Exploring a minibinder against a VRR-NUC domain-containing protein

The starting design is a helical minibinder of 76 residues that lays its fourth helix across a strand and the neighbouring helices of its target, a VRR-NUC domain-containing protein.

The target sequence is MTNQRPPFRNPARAKPVDREGQEQAALLEEIQLRYPDVYELICHVPNGGHRHKGVALKLKAQGVKAGIPDLVLTMARGGYFGLYIEFKATVDPAPVSSSQQACIRRLNDQGYLAVVCQGHFDAMACLRAYLALPKTEVAA

The starting binder sequence is MKYSLEEIKKLAEKYLDENPELLDDDELFTRAQAEFARRVLKKYGYDGEEDDRGEAKIVYNMAKGIVRREIKRRRR

Predicted structure:
């Protein structure tokens, strides 16, 4: 009883927990429940991630951009063409990289609203505020 | 809604008129950009707490973008 095998909780041997991915999935589940029309339009944008070198090169050749924000909503509001969200975990968030900052600047320059949100509640608050902006009238 | 995009654009023009050194210094502009956005939030009474947290983030990022697009227009 006292001579236990090392548990997976041993920090030297434990698998990393993907807090950011878990929180992002929870955000999308709440969006699906509260805003089903938004859920059908909000997409996770491929942005590199941890991949084998051969796969990463192929995806880059097919147009994946390092630093592009994680989520895009293609609903025009308040004079903007859409909303991009760079999503960060609530605890120990990864810093916004220089490539992420450059992408955010380029998106904002082109009339998209690109924001950084830390955690599920921050992103939901931001999304609600964006959706409350005046709808863009679509030409006939 | 407490703000006007036209007013923020005019504020950005005035801000850059009053701070001409920003036209030649990107690092100084980066700090000034955040300062401008904070002034816009204060002008419209967004404190970023309670029920206006989402609006504050939206307006902050709008203001940053507006002043950046204006300085880029002036540098061309």

All structures and binding changes here are computed, not measured, and reflect how a model judges each variant's interface.

Toward one end of helix 4, binder K57 pairs with target D122. Next, binder I58, N61 and M62 cover a largely hydrophobic patch that includes target Y80, L113 and V115. Farther along, binder R68, R69 and K72 gather around target D109. Outside this helix, binder M1 rests against target P134.

How does T30I change affinity for the target? It probably lowers it sharply, according to the prediction. Binder T30 sits in helix 3 and has no consistent contact with the target, yet with isoleucine there the model finds no reliable binding arrangement. The contacts do not explain this loss, and the mutation is dropped.

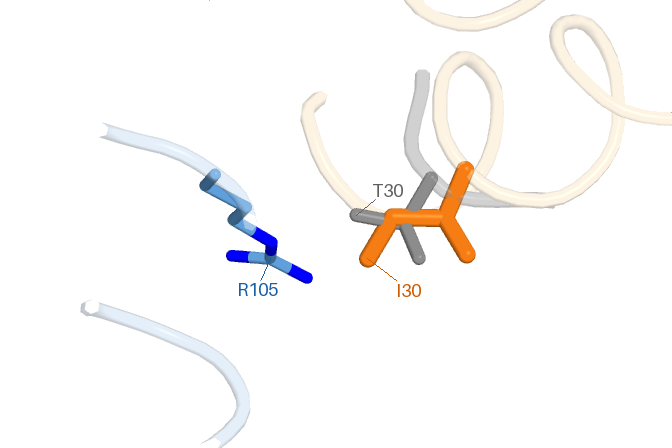
Binder mutation T30I is shown with target R105, with the old side chain in gray, the new one in orange and the target in blue. The close-ups each come from a single predicted structure, whose polar contacts are dashed; a bond that most other predictions lack is treated as absent in the text.

If K57W went into the binder, would the complex be more or less stable? It is predicted to be much less stable. In helix 4, K57 forms a salt bridge with target D122, hydrogen bonds to the backbone of target V116 and lies against target C117 and C126. Tryptophan is bulky and uncharged, so it probably cannot reproduce this arrangement, and the binder's placement becomes uncertain. The lysine stays.

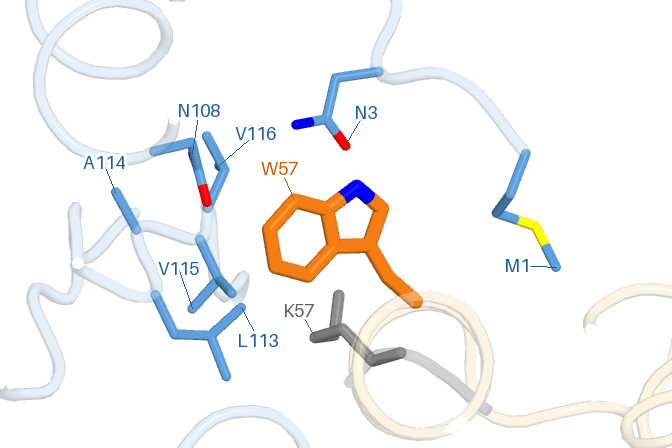
Binder mutation K57W is shown with target residues including L113, A114, V115 and V116.

Can you tell whether M62G improves affinity? No, predicted affinity is about steady. M62, in helix 4, nestles against target Y80, L113 and L133, whereas glycine only grazes the first two. Meanwhile, binder K57 gains contact with target V115, and binder I58 loses contact with target C126. The methionine side chain appears dispensable, but removing it brings no advantage, so the starting design remains the best design so far.

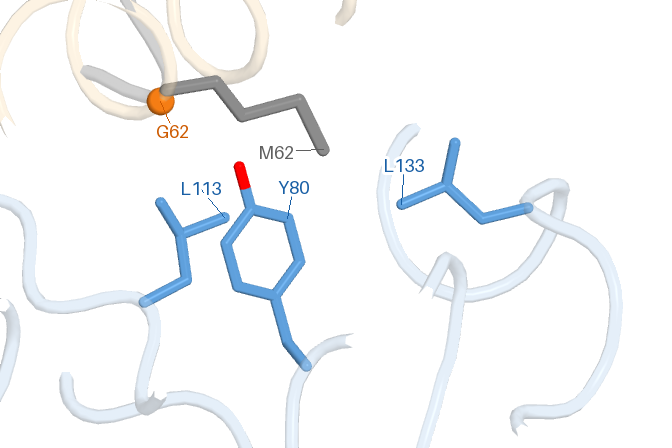
Binder mutation M62G is shown with target Y80, L113 and L133.

Is R68K bad news for binding? Yes, in the model it is very bad news. R68, in helix 4, makes a salt bridge with target D109 and lies against target R105 despite their like charges. Lysine keeps the positive charge, but the variant has no convincing docked position and is set aside. Charge alone seems insufficient here, and arginine's flat, hydrogen-bonding tip may matter.

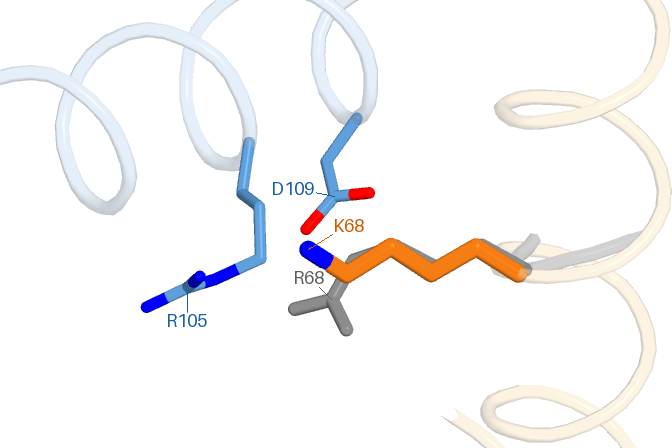
Binder mutation R68K is overlaid on the earlier design's pose, with target R105 and D109.

Does M62L reduce binding to the target? Yes, it greatly reduces predicted binding. With leucine replacing the methionine that meets target Y80, L113 and L133, the model cannot place the binder with confidence. Since glycine is tolerated, losing methionine's contacts is unlikely to be the whole cause. Branched leucine may fit poorly where a flexible chain, or none at all, is acceptable. M62 is retained.

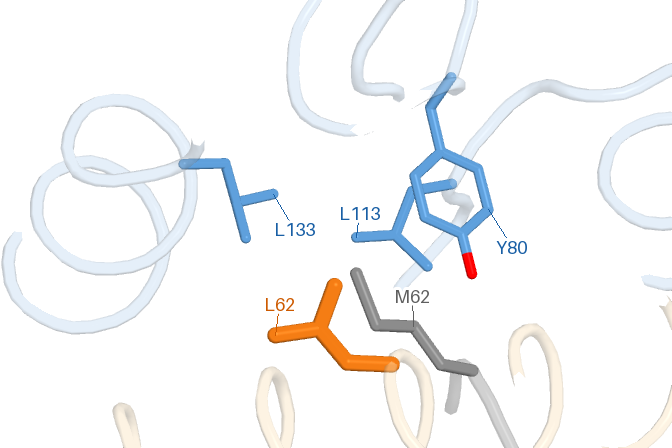
Binder mutation M62L is shown with target Y80, L113 and L133.

What happens to affinity when R69N is introduced? Predicted affinity falls steeply. From helix 4, R69 reaches out to hydrogen bond with the backbone of target N108 and rest against target D109. Asparagine can also form hydrogen bonds, but it is neutral and may be too short to span the gap. No dependable complex emerges, and the arginine stays.

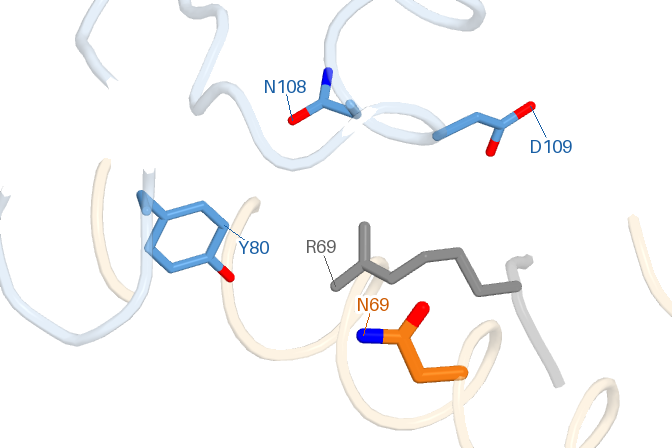
Binder mutation R69N is shown with target Y80, N108 and D109.

How does L22A change affinity for the target? The model suggests that it leaves it about unchanged. Neither leucine nor alanine at this helix 2 position keeps contact with the target, which may explain the tolerance. Elsewhere, binder R69 stops resting on target D109, at little apparent cost. The mutation is not carried forward.

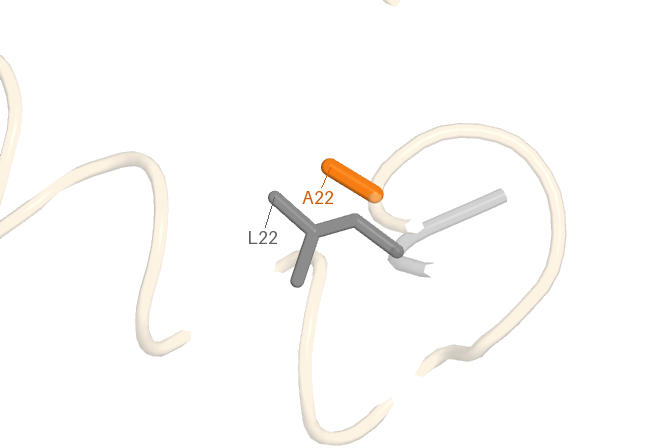
Binder mutation L22A is shown, with no target residue near enough to draw.

Would K72D make the complex more or less stable? The modelled complex is far less stable. K72, late in helix 4, forms a salt bridge with target D109. Aspartate reverses the charge, plausibly turning attraction into repulsion, and the binder no longer has a well-defined position. The variant is discarded.

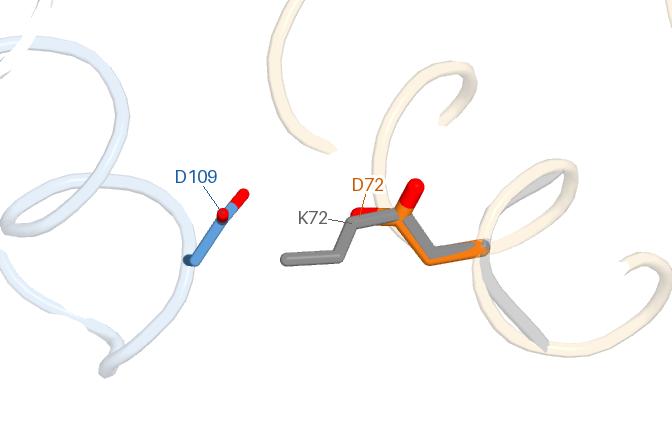
Binder mutation K72D is overlaid on the earlier design's pose, with target D109.

Would you say that K57L improves affinity? No, computed affinity drops a long way, and the docking becomes unreliable. Leucine might suit target C117 and C126, but its side chain can neither pair with target D122 nor hydrogen bond to the backbone of target V116. Together with K57W, this suggests that the position needs lysine's charged tip and reach, so K57 is kept.

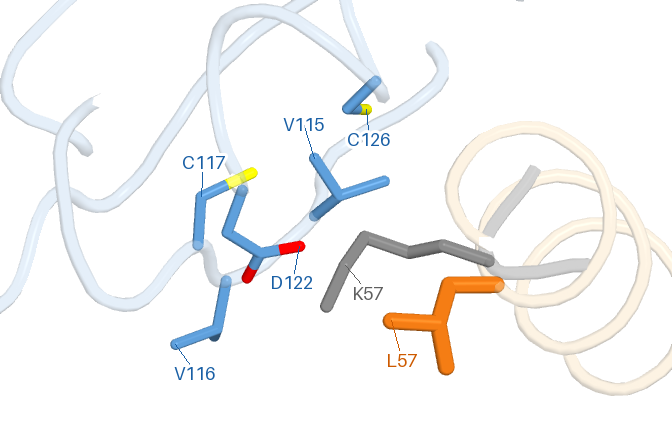
Binder mutation K57L is overlaid on the earlier design's pose, with target V115, V116, C117, D122 and C126.

Is I58E bad news for the binder? Yes, predicted binding is far weaker. I58, in helix 4, sits among target L113, C126, A129 and Y130. Glutamate would bring a charge into this mostly nonpolar setting, where shedding its surrounding water is probably costly. The model settles on no trustworthy arrangement, and the isoleucine remains.

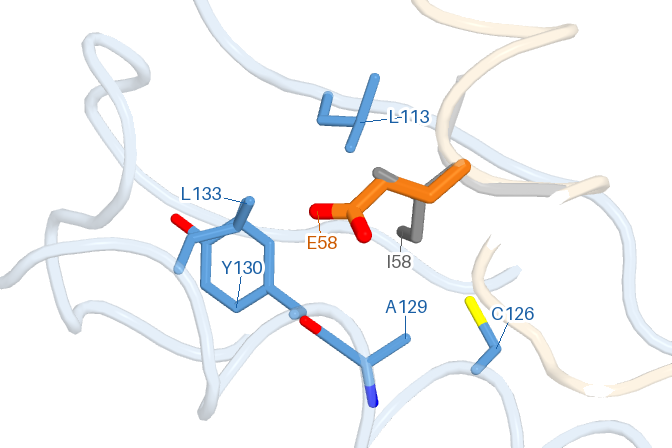
Binder mutation I58E is overlaid on the earlier design's pose, with target L113, C126, A129, Y130 and L133.

Does R69D reduce binding to the target? Yes, it is expected to reduce it severely, and the binder's position is again uncertain. Like asparagine, aspartate is probably too short to replace arginine's hydrogen bond to the backbone of target N108. It would also put a negative charge near target D109. The starting design is still the best design so far.

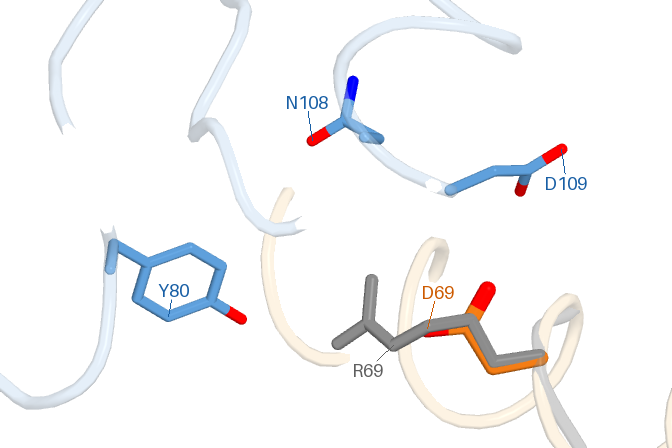
Binder mutation R69D is overlaid on the earlier design's pose, with target Y80, N108 and D109.

What happens to affinity when L5I enters the binder? Predicted affinity rises. In helix 1, leucine just brushes target G78, while isoleucine brushes both G78 and Y80 in that target loop. Branching closer to the backbone may suit this edge of the site. However, binder M1 loses contact with target P134, as does binder R69 with target D109, so the contacts offer only a partial explanation. The L5I variant becomes the best design so far.

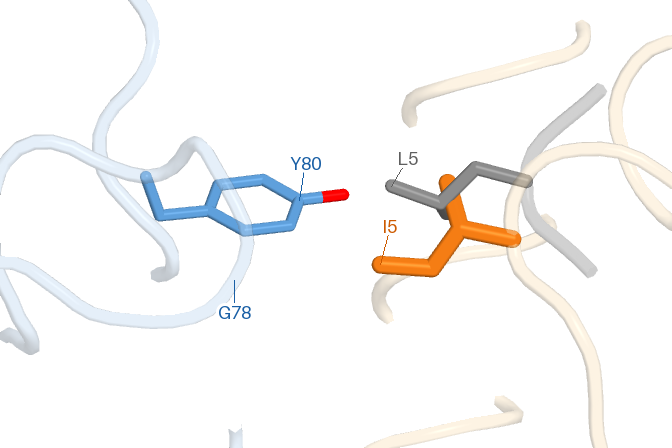
Binder mutation L5I is shown with target G78 and Y80.

How does adding R68Q change affinity? It probably lowers it, in the model's estimate. Glutamine still lies against target R105 and hydrogen bonds to that residue's backbone and to target D109, but arginine's salt bridge is gone. Binder I58 and R69 gain contact with target Y130 and D109, respectively, without making up the difference. Alongside R68K, this suggests that both arginine's charge and its shape contribute. R68 stays.

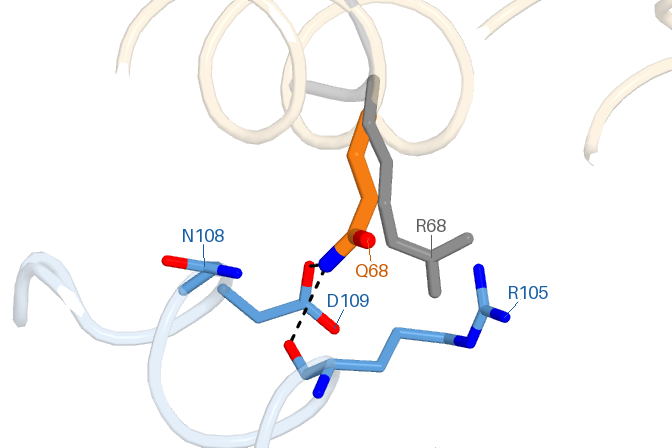
Binder mutation R68Q is shown with target R105, N108 and D109.

If T30I went into the binder now that it carries L5I, would the complex be more or less stable? The prediction is again much less stable. Neither residue at this helix 3 position makes lasting contact with the target, so the contacts give no explanation. An effect on the binder's own fold is possible, but unproven. The mutation is left out.

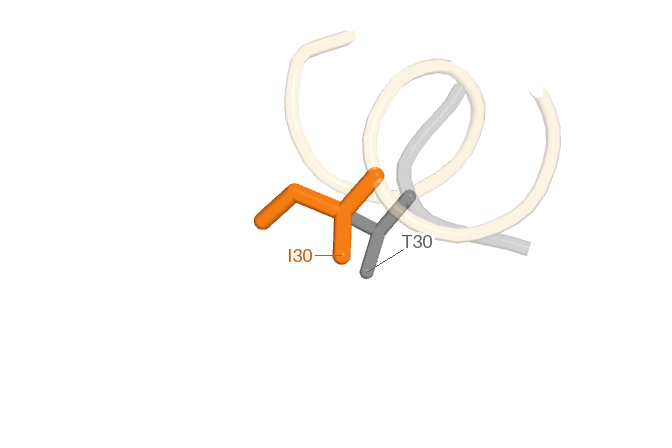
Binder mutation T30I is shown, with no target residue near enough to draw.

Can you tell whether K72L improves affinity? No, modelled affinity drops. Leucine only skims target D109, where lysine forms a salt bridge, although binder R69 regains its contact with that aspartate. The loss is milder than with K72D in the starting design, consistent with removing an attraction costing less than reversing it. K72 is retained.

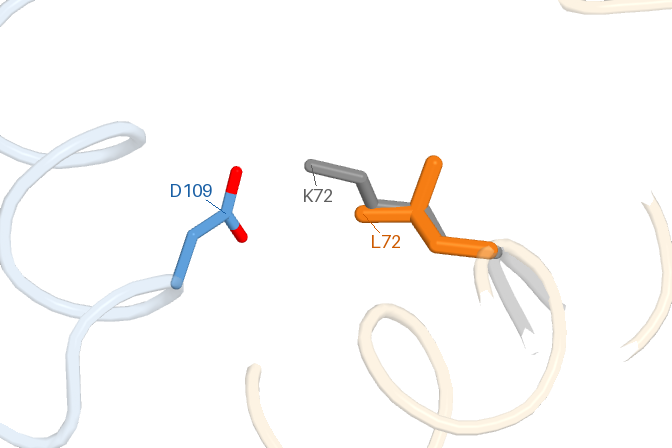
Binder mutation K72L is shown with target D109.

Is I66M bad news for binding? No, in the prediction it is good news. At this helix 4 position, both isoleucine and methionine make only glancing contact with target Y80. The differences appear elsewhere: binder I5 settles against target G78, and binder R69 again rests on target D109. Flexible methionine may let the binder seat itself more snugly, and the mutation is kept alongside L5I.

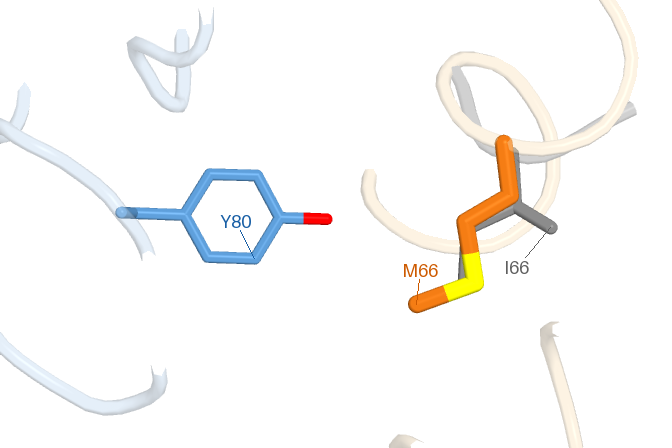
Binder mutation I66M is shown with target Y80.

The best design overall is L5I/I66M, which has a confidently modelled interface and is predicted to bind far better than the starting design. It preserves the main helix 4 contacts, while binder R69 also hydrogen bonds to target Y80, and binder M1 and Y3 lie against target L133.

Its sequence is MKYSIEEIKKLAEKYLDENPELLDDDELFTRAQAEFARRVLKKYGYDGEEDDRGEAKIVYNMAKGMVRREIKRRRR

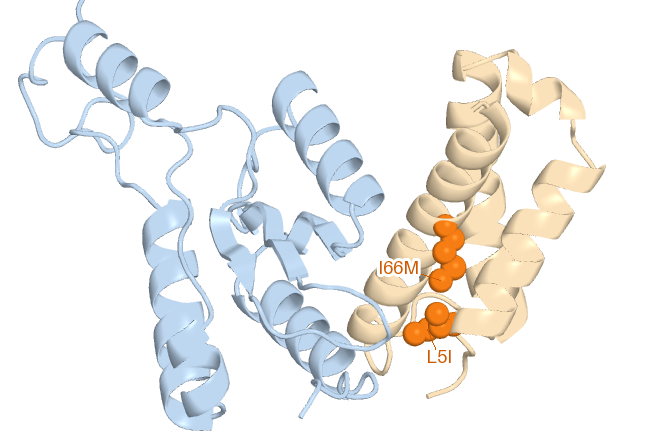
The whole final complex is shown with the target in pale blue, the binder in pale orange and the L5I/I66M side chains as orange spheres.

For this target, the predictions favor a binder helix with a hydrophobic middle and positive charges on either side. On one side, binder position 57 favors lysine, reaching target D122 and the backbone of target V116. Beside it, binder I58 supplies a nonpolar side chain for the patch around target L113, and binder position 62 accepts methionine or glycine but not leucine. On the other side, binder R68, R69 and K72 provide long, positive side chains around target D109. Near the target loop holding G78 and Y80, isoleucine is preferred at binder position 5 and methionine at 66.

The predictions argue against acidic residues at binder positions 58, 69 and 72, and against the neutral replacements tried at 57, 68, 69 and 72. They also disfavor R68K and T30I, a reminder that neither keeping a charge nor lying outside the interface makes a mutation safe.